# A nanobody interface on a HicB-like antitoxin

The binder covers a helix face, neighbouring strands and adjoining loops of a HicB-like antitoxin domain-containing protein from Bacillota. It is a nanobody (VHH) of 116 residues. All structures and binding effects described here are computed, not measured.

Target sequence: MKTLSDYMKMNYRMEIVEDAEEGGFVVSFPELSGCLTCGDTKEKAIVNAIDAKRAWFEAALEAGMEINIPGAPSKDI

Starting binder: EVKLVESGGGLVQPGGSLRLSCAASGSSFGLNVMGWYRQTPGKQRDLVADITLLRKTNYGDSVKGRFTISRDNTKNTVYLQMNSLKPEDTAVYYCYGQLFPFLEYWGQGTQVTVSS

Predicted structure:
């Protein structure tokens, strides 16, 4: 059984995109559905994204949701 | 835990304006979707407007052209500018937030009353 700590150690892909219209940055984890946030600097956006990732796992574990393993192929690949 | 705190409701005459605000607390990061629903007694909550983190907006048909939603991502705050108010806009307005697709939050509601 995997815990919050176990998932936080896994290497999920992070994407950072500059918001040219309003300024600032949007950070997402594409492998984690709907896990994204923003910040007014790259450093703040990354810190916020790590916090969002932790909150995502906490909510997913409490809800009993399946959590993707990063880069893991299905058994029959 | 995320909490939504509304402000800006009240009594206004027809044709008047109000601006609602809702701040999200308990999170150091923005919510994917924020917005407003309204409810009159005996009816379901109806979408008024919502806005995504990337500022994509969606409006209920009865408020298009009169209401404008916006958000300040640095303050985790959503605003609703309500212009040309009508008696039919009288309702309790609830702030809505979606942190993740499977995790939604609601405010306590703020009363908006439009009467002569």
């Amino acid at each position: 059984m995997k815990t919050l700590s176990d998932y936080m150690k896994m290497n999920y892909r992070m994407e950072i995109v500059e918001d040219a219209e309003e300024g600032g940055f949007v950070v997402s984890f594409p492998e984690l559905s709907g896990c994204l946030t923003c910040g007014d600097t790259k450093e703040k956006a990354i810190v916020n994204a790590i916090d969002a990732k932790r909150a995502w796992f906490e909510a997913a574990l409490e809800a009993g949701m399946e959590i993707n393993i990063p880069g893991a192929p299905s058994k029959d690949i | 835990e995320v909490k939504l705190v509304e402000s800006g409701g009240g009594l206004v005459q027809p044709g008047g304006s109000l601006r609602l605000s809702c701040a999200a607390s308990g999170s150091s990061f923005g919510l994917n979707v924020m917005g407003w629903y309204r409810q009159t007694p005996g009816k379901q909550r109806d979408l008024v407007a919502d806005i995504t983190l990337l500022r994509k907006t969606n409006y209920g048909d009865s408020v298009k052209g009169r209401f404008t939603i916006s958000r300040d991502n640095t303050k985790n705050t959503v605003y609703l500018q309500m212009n040309s108010l009508k008696p039919e806009d009288t309702a309790v307005y609830y702030c809505y937030g979606q942190l993740f697709p499977f995790l939604e939050y609601w405010g306590q509601g703020t009363q908006v009353t439009v009467s002569s």

Numbering is sequential along each chain and follows no antibody scheme. Target residues are labelled as such; all others are the binder's. Each step is compared with the parent sequence, the best design so far.

## The target helix and the loops around it

In step 1, the Phe29Leu+Gly30Ala+Asn32Gln+Phe100Leu variant is predicted to lose affinity. In the parent sequence, Phe29 of CDR1 lies against target Asn48, Asp51, Ala52 and Ala55, and Phe100 of CDR3 against target Ala55 and Trp56. Leucines may cover this helix less fully, but the variant cannot be placed reliably.

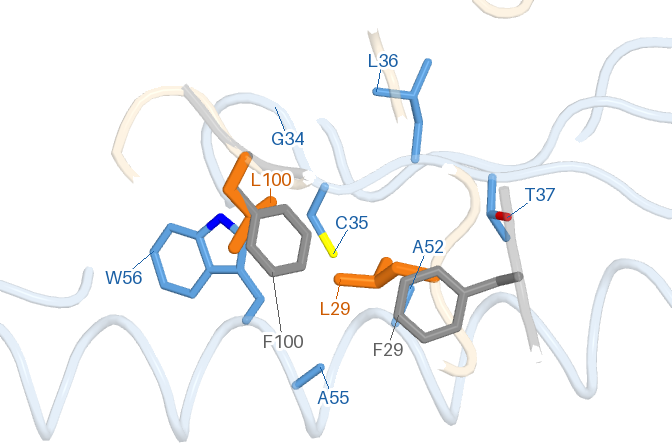
Phe29Leu+Phe100Leu overlaid on the parent pose near target Ala52, Ala55 and Trp56, with old side chains gray, new ones orange and target residues blue. Only one of the repeated predictions is pictured each time, with dashes for its possible hydrogen bonds; the description keeps to bonds found in a majority of the models.

Carrying Leu53Lys+Phe102Leu in step 2, the binder forms a weaker predicted interaction. Its pose is uncertain. Lysine brings a charge to where Leu53 of CDR2 meets target Thr37 and Cys38, while leucine removes the ring that covers target Trp56, Ala59, Ala60 and Met65. Either could be costly.

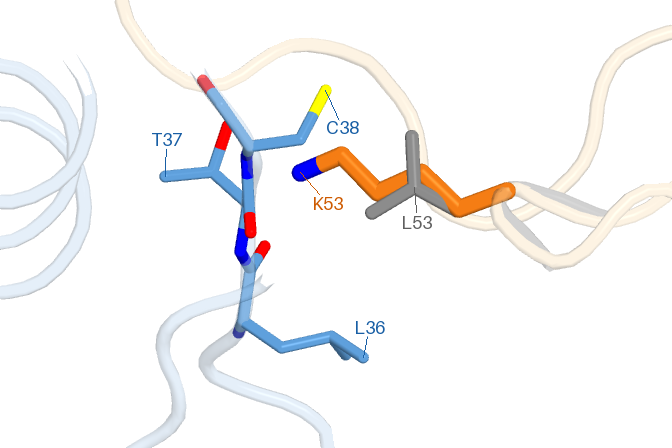
Leu53Lys overlaid on the parent pose beside target Leu36, Thr37 and Cys38.

In step 3, the modelled grip of Phe29Leu+Gly30Pro+Leu54Phe+Phe102Leu is about as tight as before, so the parent sequence stays. Leu29 loses target Ala55, and Leu102 trades target Trp56 and Ala60 for Ala63. Phe54 keeps the contact with target Val26. Meanwhile Pro30 reaches target Cys38, Phe100 adds target Ala52, and Asn32 gains a hydrogen bond to the backbone of target Leu36, so gains may offset losses.

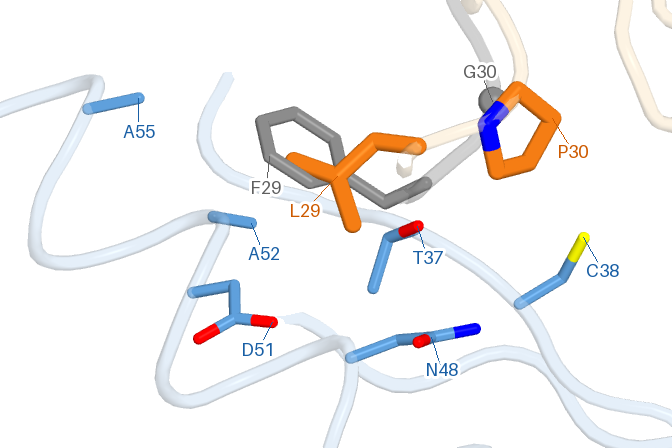
Phe29Leu+Gly30Pro near target Thr37, Cys38, Asp51 and Ala55.

## The acidic edge and the helix face

Step 4, Phe29Val+Arg55Asn+Leu99Glu+Phe102Ile, is computed to be affinity-lowering. No dependable pose emerges. Neutral asparagine cannot reproduce the salt bridge from Arg55 to target Glu22, and two rings on the helix give way to smaller, branched side chains. Leu99 has no stable contact to lose.

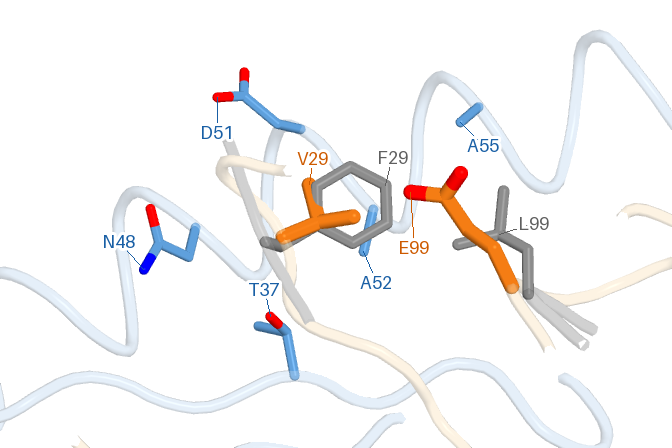
Phe29Val+Leu99Glu with target Asn48, Asp51, Ala52 and Ala55.

According to the model, Ser28Val+Arg55Asn+Leu99Ala+Phe100Tyr in step 5 likely diminishes binding. The new contacts are unresolved, but valine lacks the hydroxyl that suits Ser28 to hydrogen bonding with target Asp51, and the charge facing target Glu22 is again removed.

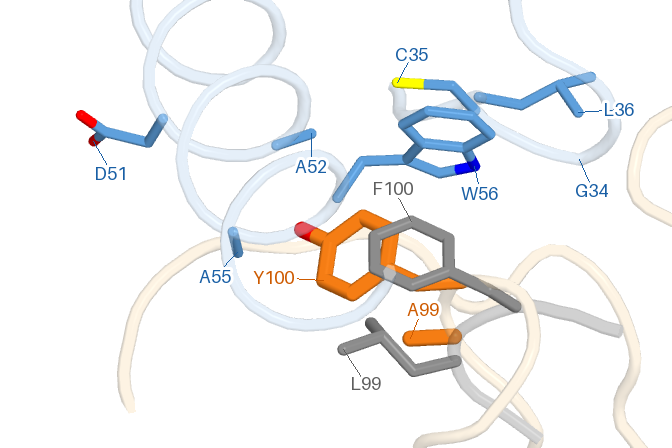
Phe100Tyr+Leu99Ala with target Gly34, Ala52, Ala55 and Trp56.

In step 6, the Phe29Glu+Arg55Ser variant is expected to lose affinity. Its placement is unclear, though glutamate would put a negative charge on a largely nonpolar patch beside target Asp51. Serine also gives up the Arg55 salt bridge, so the two effects cannot be separated.

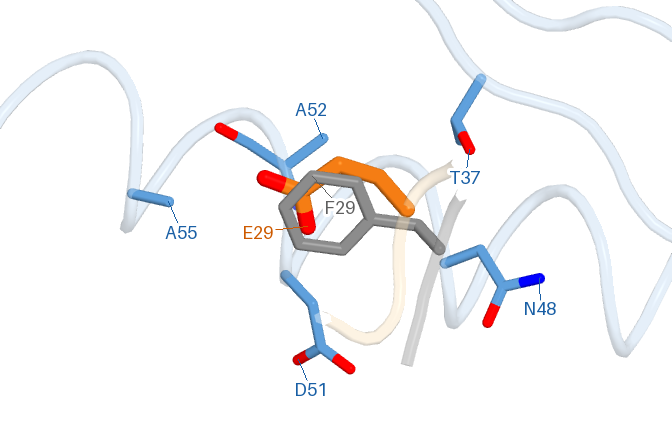
Phe29Glu overlaid on the parent pose near target Asn48, Asp51, Ala52 and Ala55.

With Phe29Asn+Phe100Tyr in step 7, the computed interaction is weaker than that of the parent sequence. Both replacements add polar groups where phenylalanines flank target Ala55. Burying such groups without hydrogen-bond partners is unfavorable, a plausible cause although no trustworthy pose confirms it.

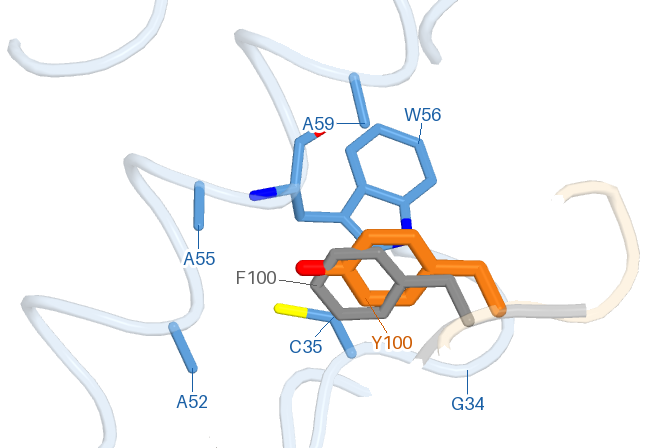
Phe100Tyr among target Gly34, Ala55, Trp56 and Ala59.

## The target strands and the adjoining loop

In step 8, the predicted grip of Gly30Val+Leu54Ala+Pro101Phe+Phe102Tyr is looser than before. Pro101 sits against target Gly34, where a phenyl ring may not fit, and alanine shortens the side chain that reaches target Val26. The variant's own geometry remains unsettled.

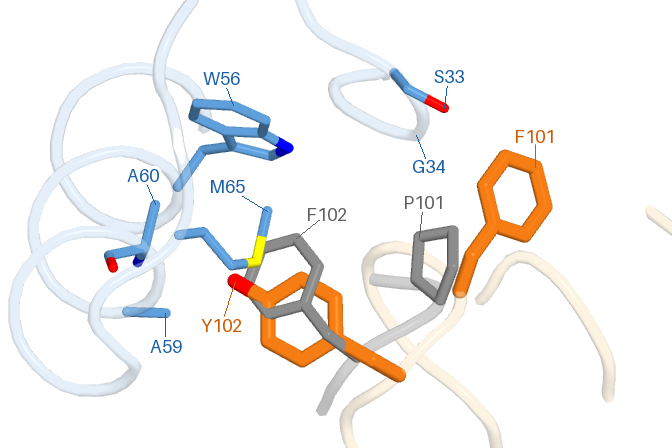
Pro101Phe+Phe102Tyr near target Ser33, Gly34, Trp56 and Met65.

Step 9, Leu53Val+Leu99Ser, is classed by the prediction as affinity-lowering. Valine may be too short to replace Leu53 against target Thr37 and Cys38. Leu99 makes no lasting contact but could support the shape of CDR3, and without a firm pose both readings stay open.

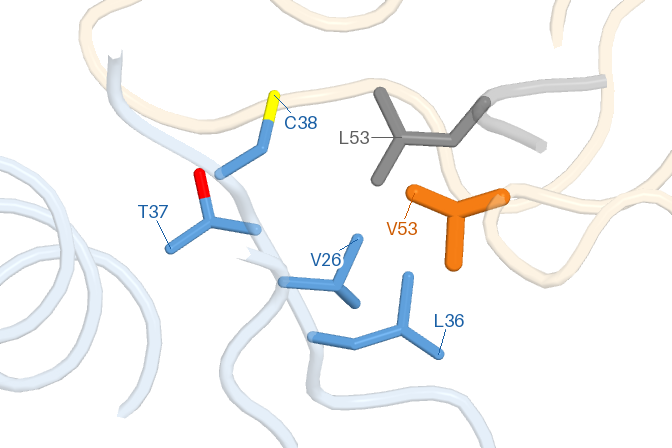
Leu53Val beside target Val26, Leu36, Thr37 and Cys38.

From what the model says, Ser28Lys+Gly30Pro+Leu53Ile+Pro101Asp in step 10 likely enhances binding greatly, and the variant becomes the parent sequence. Lys28 turns a hydrogen bond with target Asp51 into a salt bridge. Where glycine only grazes target Thr37, Pro30 rests on target Thr37 and Cys38 and may stiffen CDR1. Ile53 shifts from that pair to target Leu36.

Asp101 keeps the contact with target Gly34 and adds hydrogen bonds to its backbone and to target Ser33, which a proline side chain cannot make. Elsewhere, Arg55 gains contact with target Glu21, while framework Asp72 comes near the like charge of target Glu22. No single replacement can be given the credit.

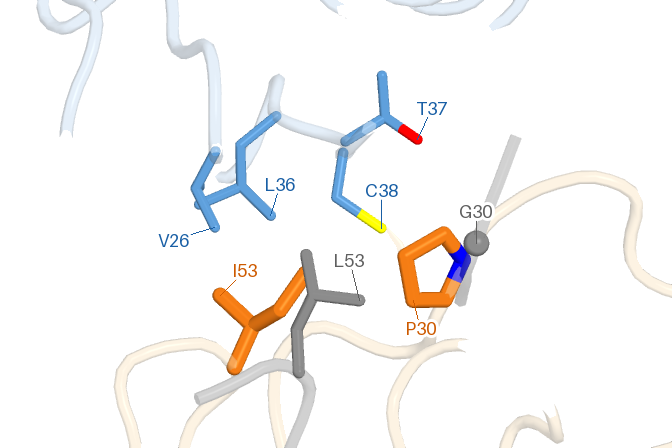
Leu53Ile+Gly30Pro with target Val26, Leu36, Thr37 and Cys38.

In step 11, the Lys28Asn+Asp101Glu variant is predicted to lose affinity. Asn28 gives up the salt bridge to target Asp51 and finds no steady partner. Glu101 still bonds to target Ser33 but no longer to the backbone of target Gly34, suggesting that length matters as well as charge. Pro30 also loses target Thr37.

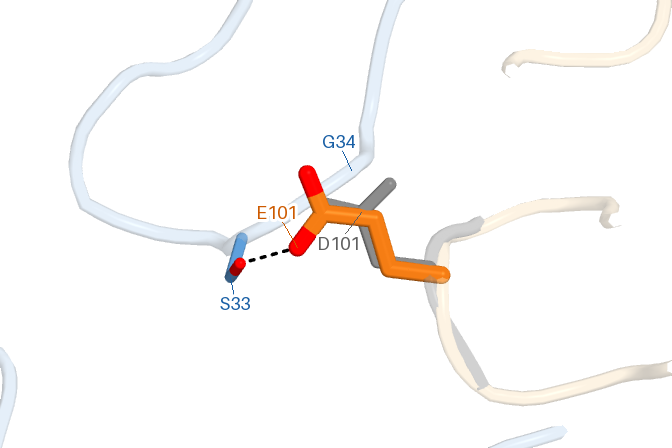
Asp101Glu beside target Ser33 and Gly34.

## CDR3 on the helix, CDR2 on the strands

Carrying Ile53Trp+Arg55Tyr+Phe100Ile+Phe102Val in step 12, the binder forms a far weaker modelled interaction. It has no convincing pose. Tyrosine cannot keep the Arg55 salt bridges to target Asp19 and Glu22, tryptophan may crowd target Leu36, and both CDR3 rings against target Trp56 are gone.

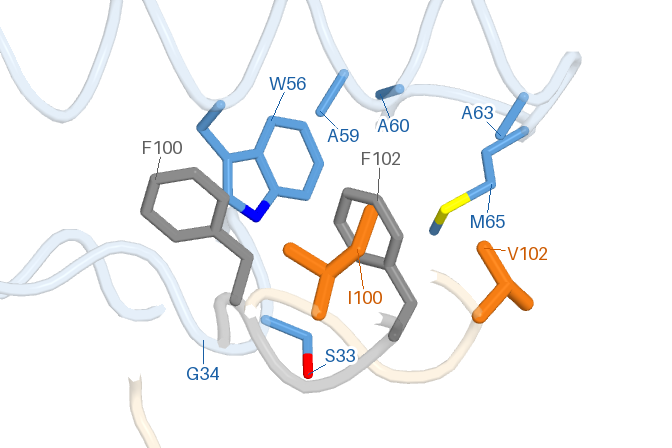
Phe100Ile+Phe102Val near target Trp56, Ala59, Ala60 and Met65.

In step 13, the computed grip of Asn32Lys+Ile53Met+Phe100Tyr+Phe102Tyr is far looser. Tyr100 retains only target Trp56, and Tyr102 only target Met65. Lys32 touches target Leu36, but neither it nor Asp101 bonds to the backbone of target Gly34. Met53 spreads over target Val26, Leu36, Thr37 and Cys38, apparently without compensating. The added hydroxyls may suit the nonpolar helix face poorly.

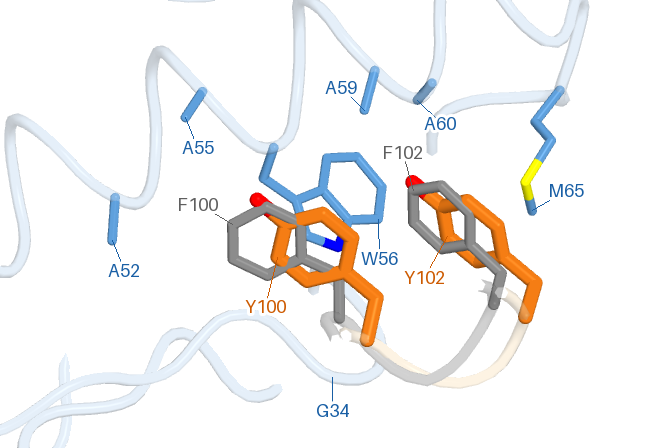
Phe100Tyr+Phe102Tyr near target Ala55, Trp56, Ala59 and Met65.

Step 14, Ile53Thr+Arg55Ser+Phe102Leu+Leu103Phe, is predicted to be strongly affinity-lowering. With no reliable placement, only the parent's contacts offer clues: the Arg55 charge disappears, the side chain on target Leu36 becomes smaller and more polar, and position 102 loses its ring. Leu103 merely brushes target Ala59, so its role is unclear.

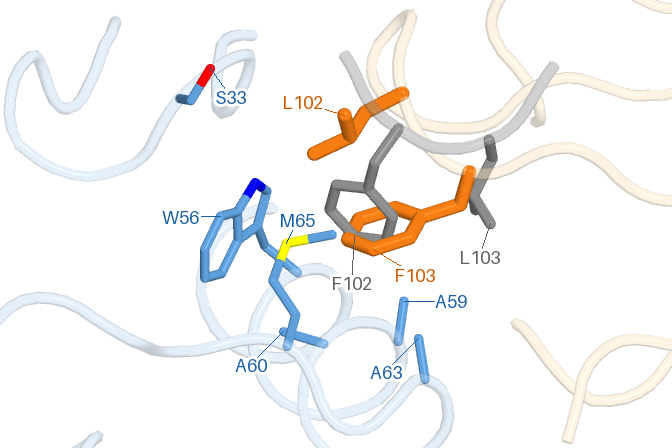
Phe102Leu+Leu103Phe with target Trp56, Ala59, Ala63 and Met65.

The model indicates that Phe29Glu+Leu54Lys+Phe100Pro+Asp101Ser in step 15 likely diminishes binding sharply. The bound arrangement is undetermined. Both rings around target Ala55 are removed, proline may distort CDR3, and serine may be too short to bridge target Ser33 and Gly34.

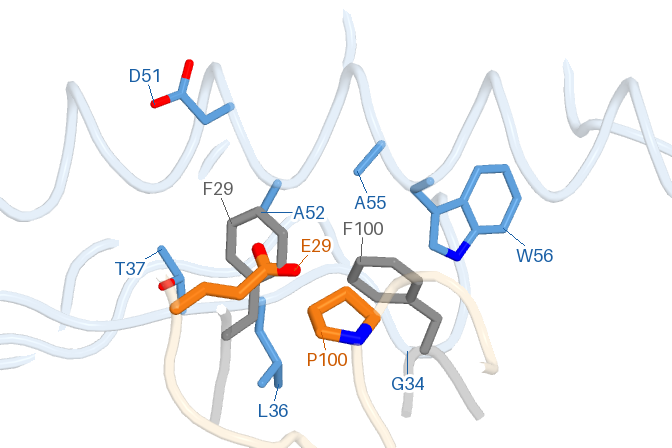
Phe29Glu+Phe100Pro near target Asp51, Ala52, Ala55 and Trp56.

## CDR1 and CDR2 along the strands

In step 16, the Asn32Ser+Leu54Asp variant is expected to gain affinity, and it becomes the parent sequence. Ser32 lies against target Gly34 without the former backbone hydrogen bond. Asp54 leaves target Val26 and only skims target Leu36, while Ile53 picks up target Val26. That repacking may help, but the contacts do not clearly explain the gain.

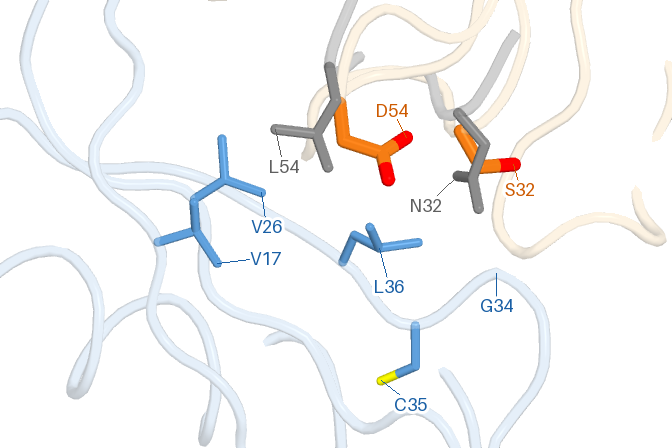
Asn32Ser+Leu54Asp with target Val26, Gly34 and Leu36.

With Phe29Leu+Phe100Leu+Asp101Glu+Phe102Tyr in step 17, the predicted interaction is far weaker. Each replacement is conservative, yet together they alter all three rings on the target helix and lengthen the acid at target Ser33 and Gly34. Shape therefore seems to matter here, although the variant yields no credible pose.

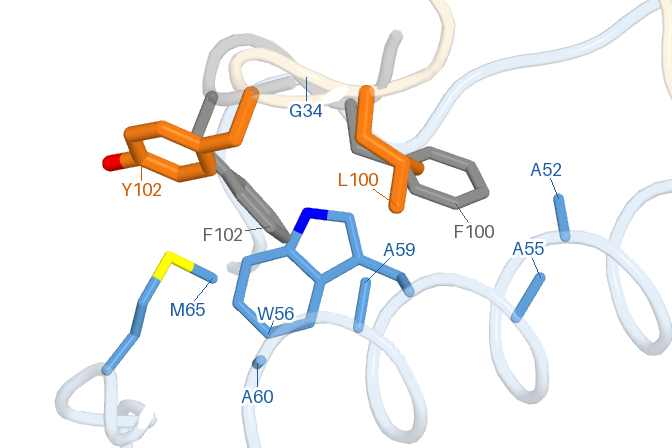
Phe100Leu+Phe102Tyr near target Ala55, Trp56, Ala59 and Met65.

In step 18, the modelled grip of Lys28Ile+Ser32Asn+Val33Asp+Asp54Ser is much looser. Ile28 forfeits the salt bridge to target Asp51, Ile53 loses target Val26, and framework Thr74 loses its hydrogen bonds to target Glu22. Ser54 hardly reaches target Val26. Asn32 regains its bond to target Gly34 and some packing appears nearby, apparently too little to compensate. Position 33 has no steady target contact in either form, so aspartate there may disturb the nanobody itself.

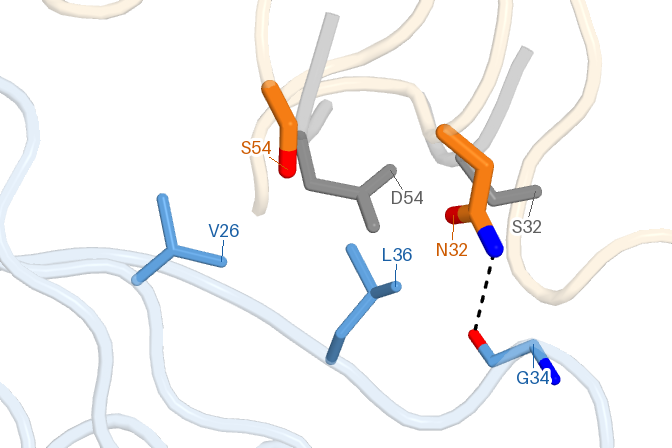
Ser32Asn+Asp54Ser with target Val26, Gly34 and Leu36.

## The whole interface

The best design comes from step 16 and carries Ser28Lys+Gly30Pro+Asn32Ser+Leu53Ile+Leu54Asp+Pro101Asp. It is predicted to bind far better than the starting binder, with moderate confidence in the modelled interface.

Final binder: EVKLVESGGGLVQPGGSLRLSCAASGSKFPLSVMGWYRQTPGKQRDLVADITIDRKTNYGDSVKGRFTISRDNTKNTVYLQMNSLKPEDTAVYYCYGQLFDFLEYWGQGTQVTVSS

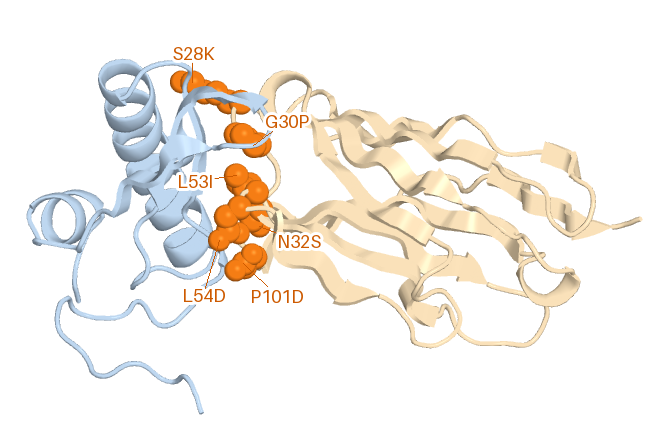
The final complex, with the target pale blue, the binder pale orange and side chains that differ from the start as orange spheres.

The predictions favor a nonpolar core of Phe29, Phe100 and Phe102 over the target's alanine-rich helix face, Trp56 and Met65. Beside it, they favor Pro30 on target Thr37 and Ile53 on target Val26 and Leu36. Position 54 need not be hydrophobic, since aspartate does well there when paired with a small Ser32.

Around that core, they favor matched polar side chains: Lys28 for target Asp51, Arg55 for target Asp19, Glu21 and Glu22, and the short acid Asp101 for target Ser33 and Gly34. Framework Asn73 and Thr74 add hydrogen bonds to target Glu22.

They disfavor removing either positive charge or making the three rings polar or smaller, although leucines at 29 and 102 are tolerated in one combination. Because every step combines replacements, these preferences for individual positions remain inferences.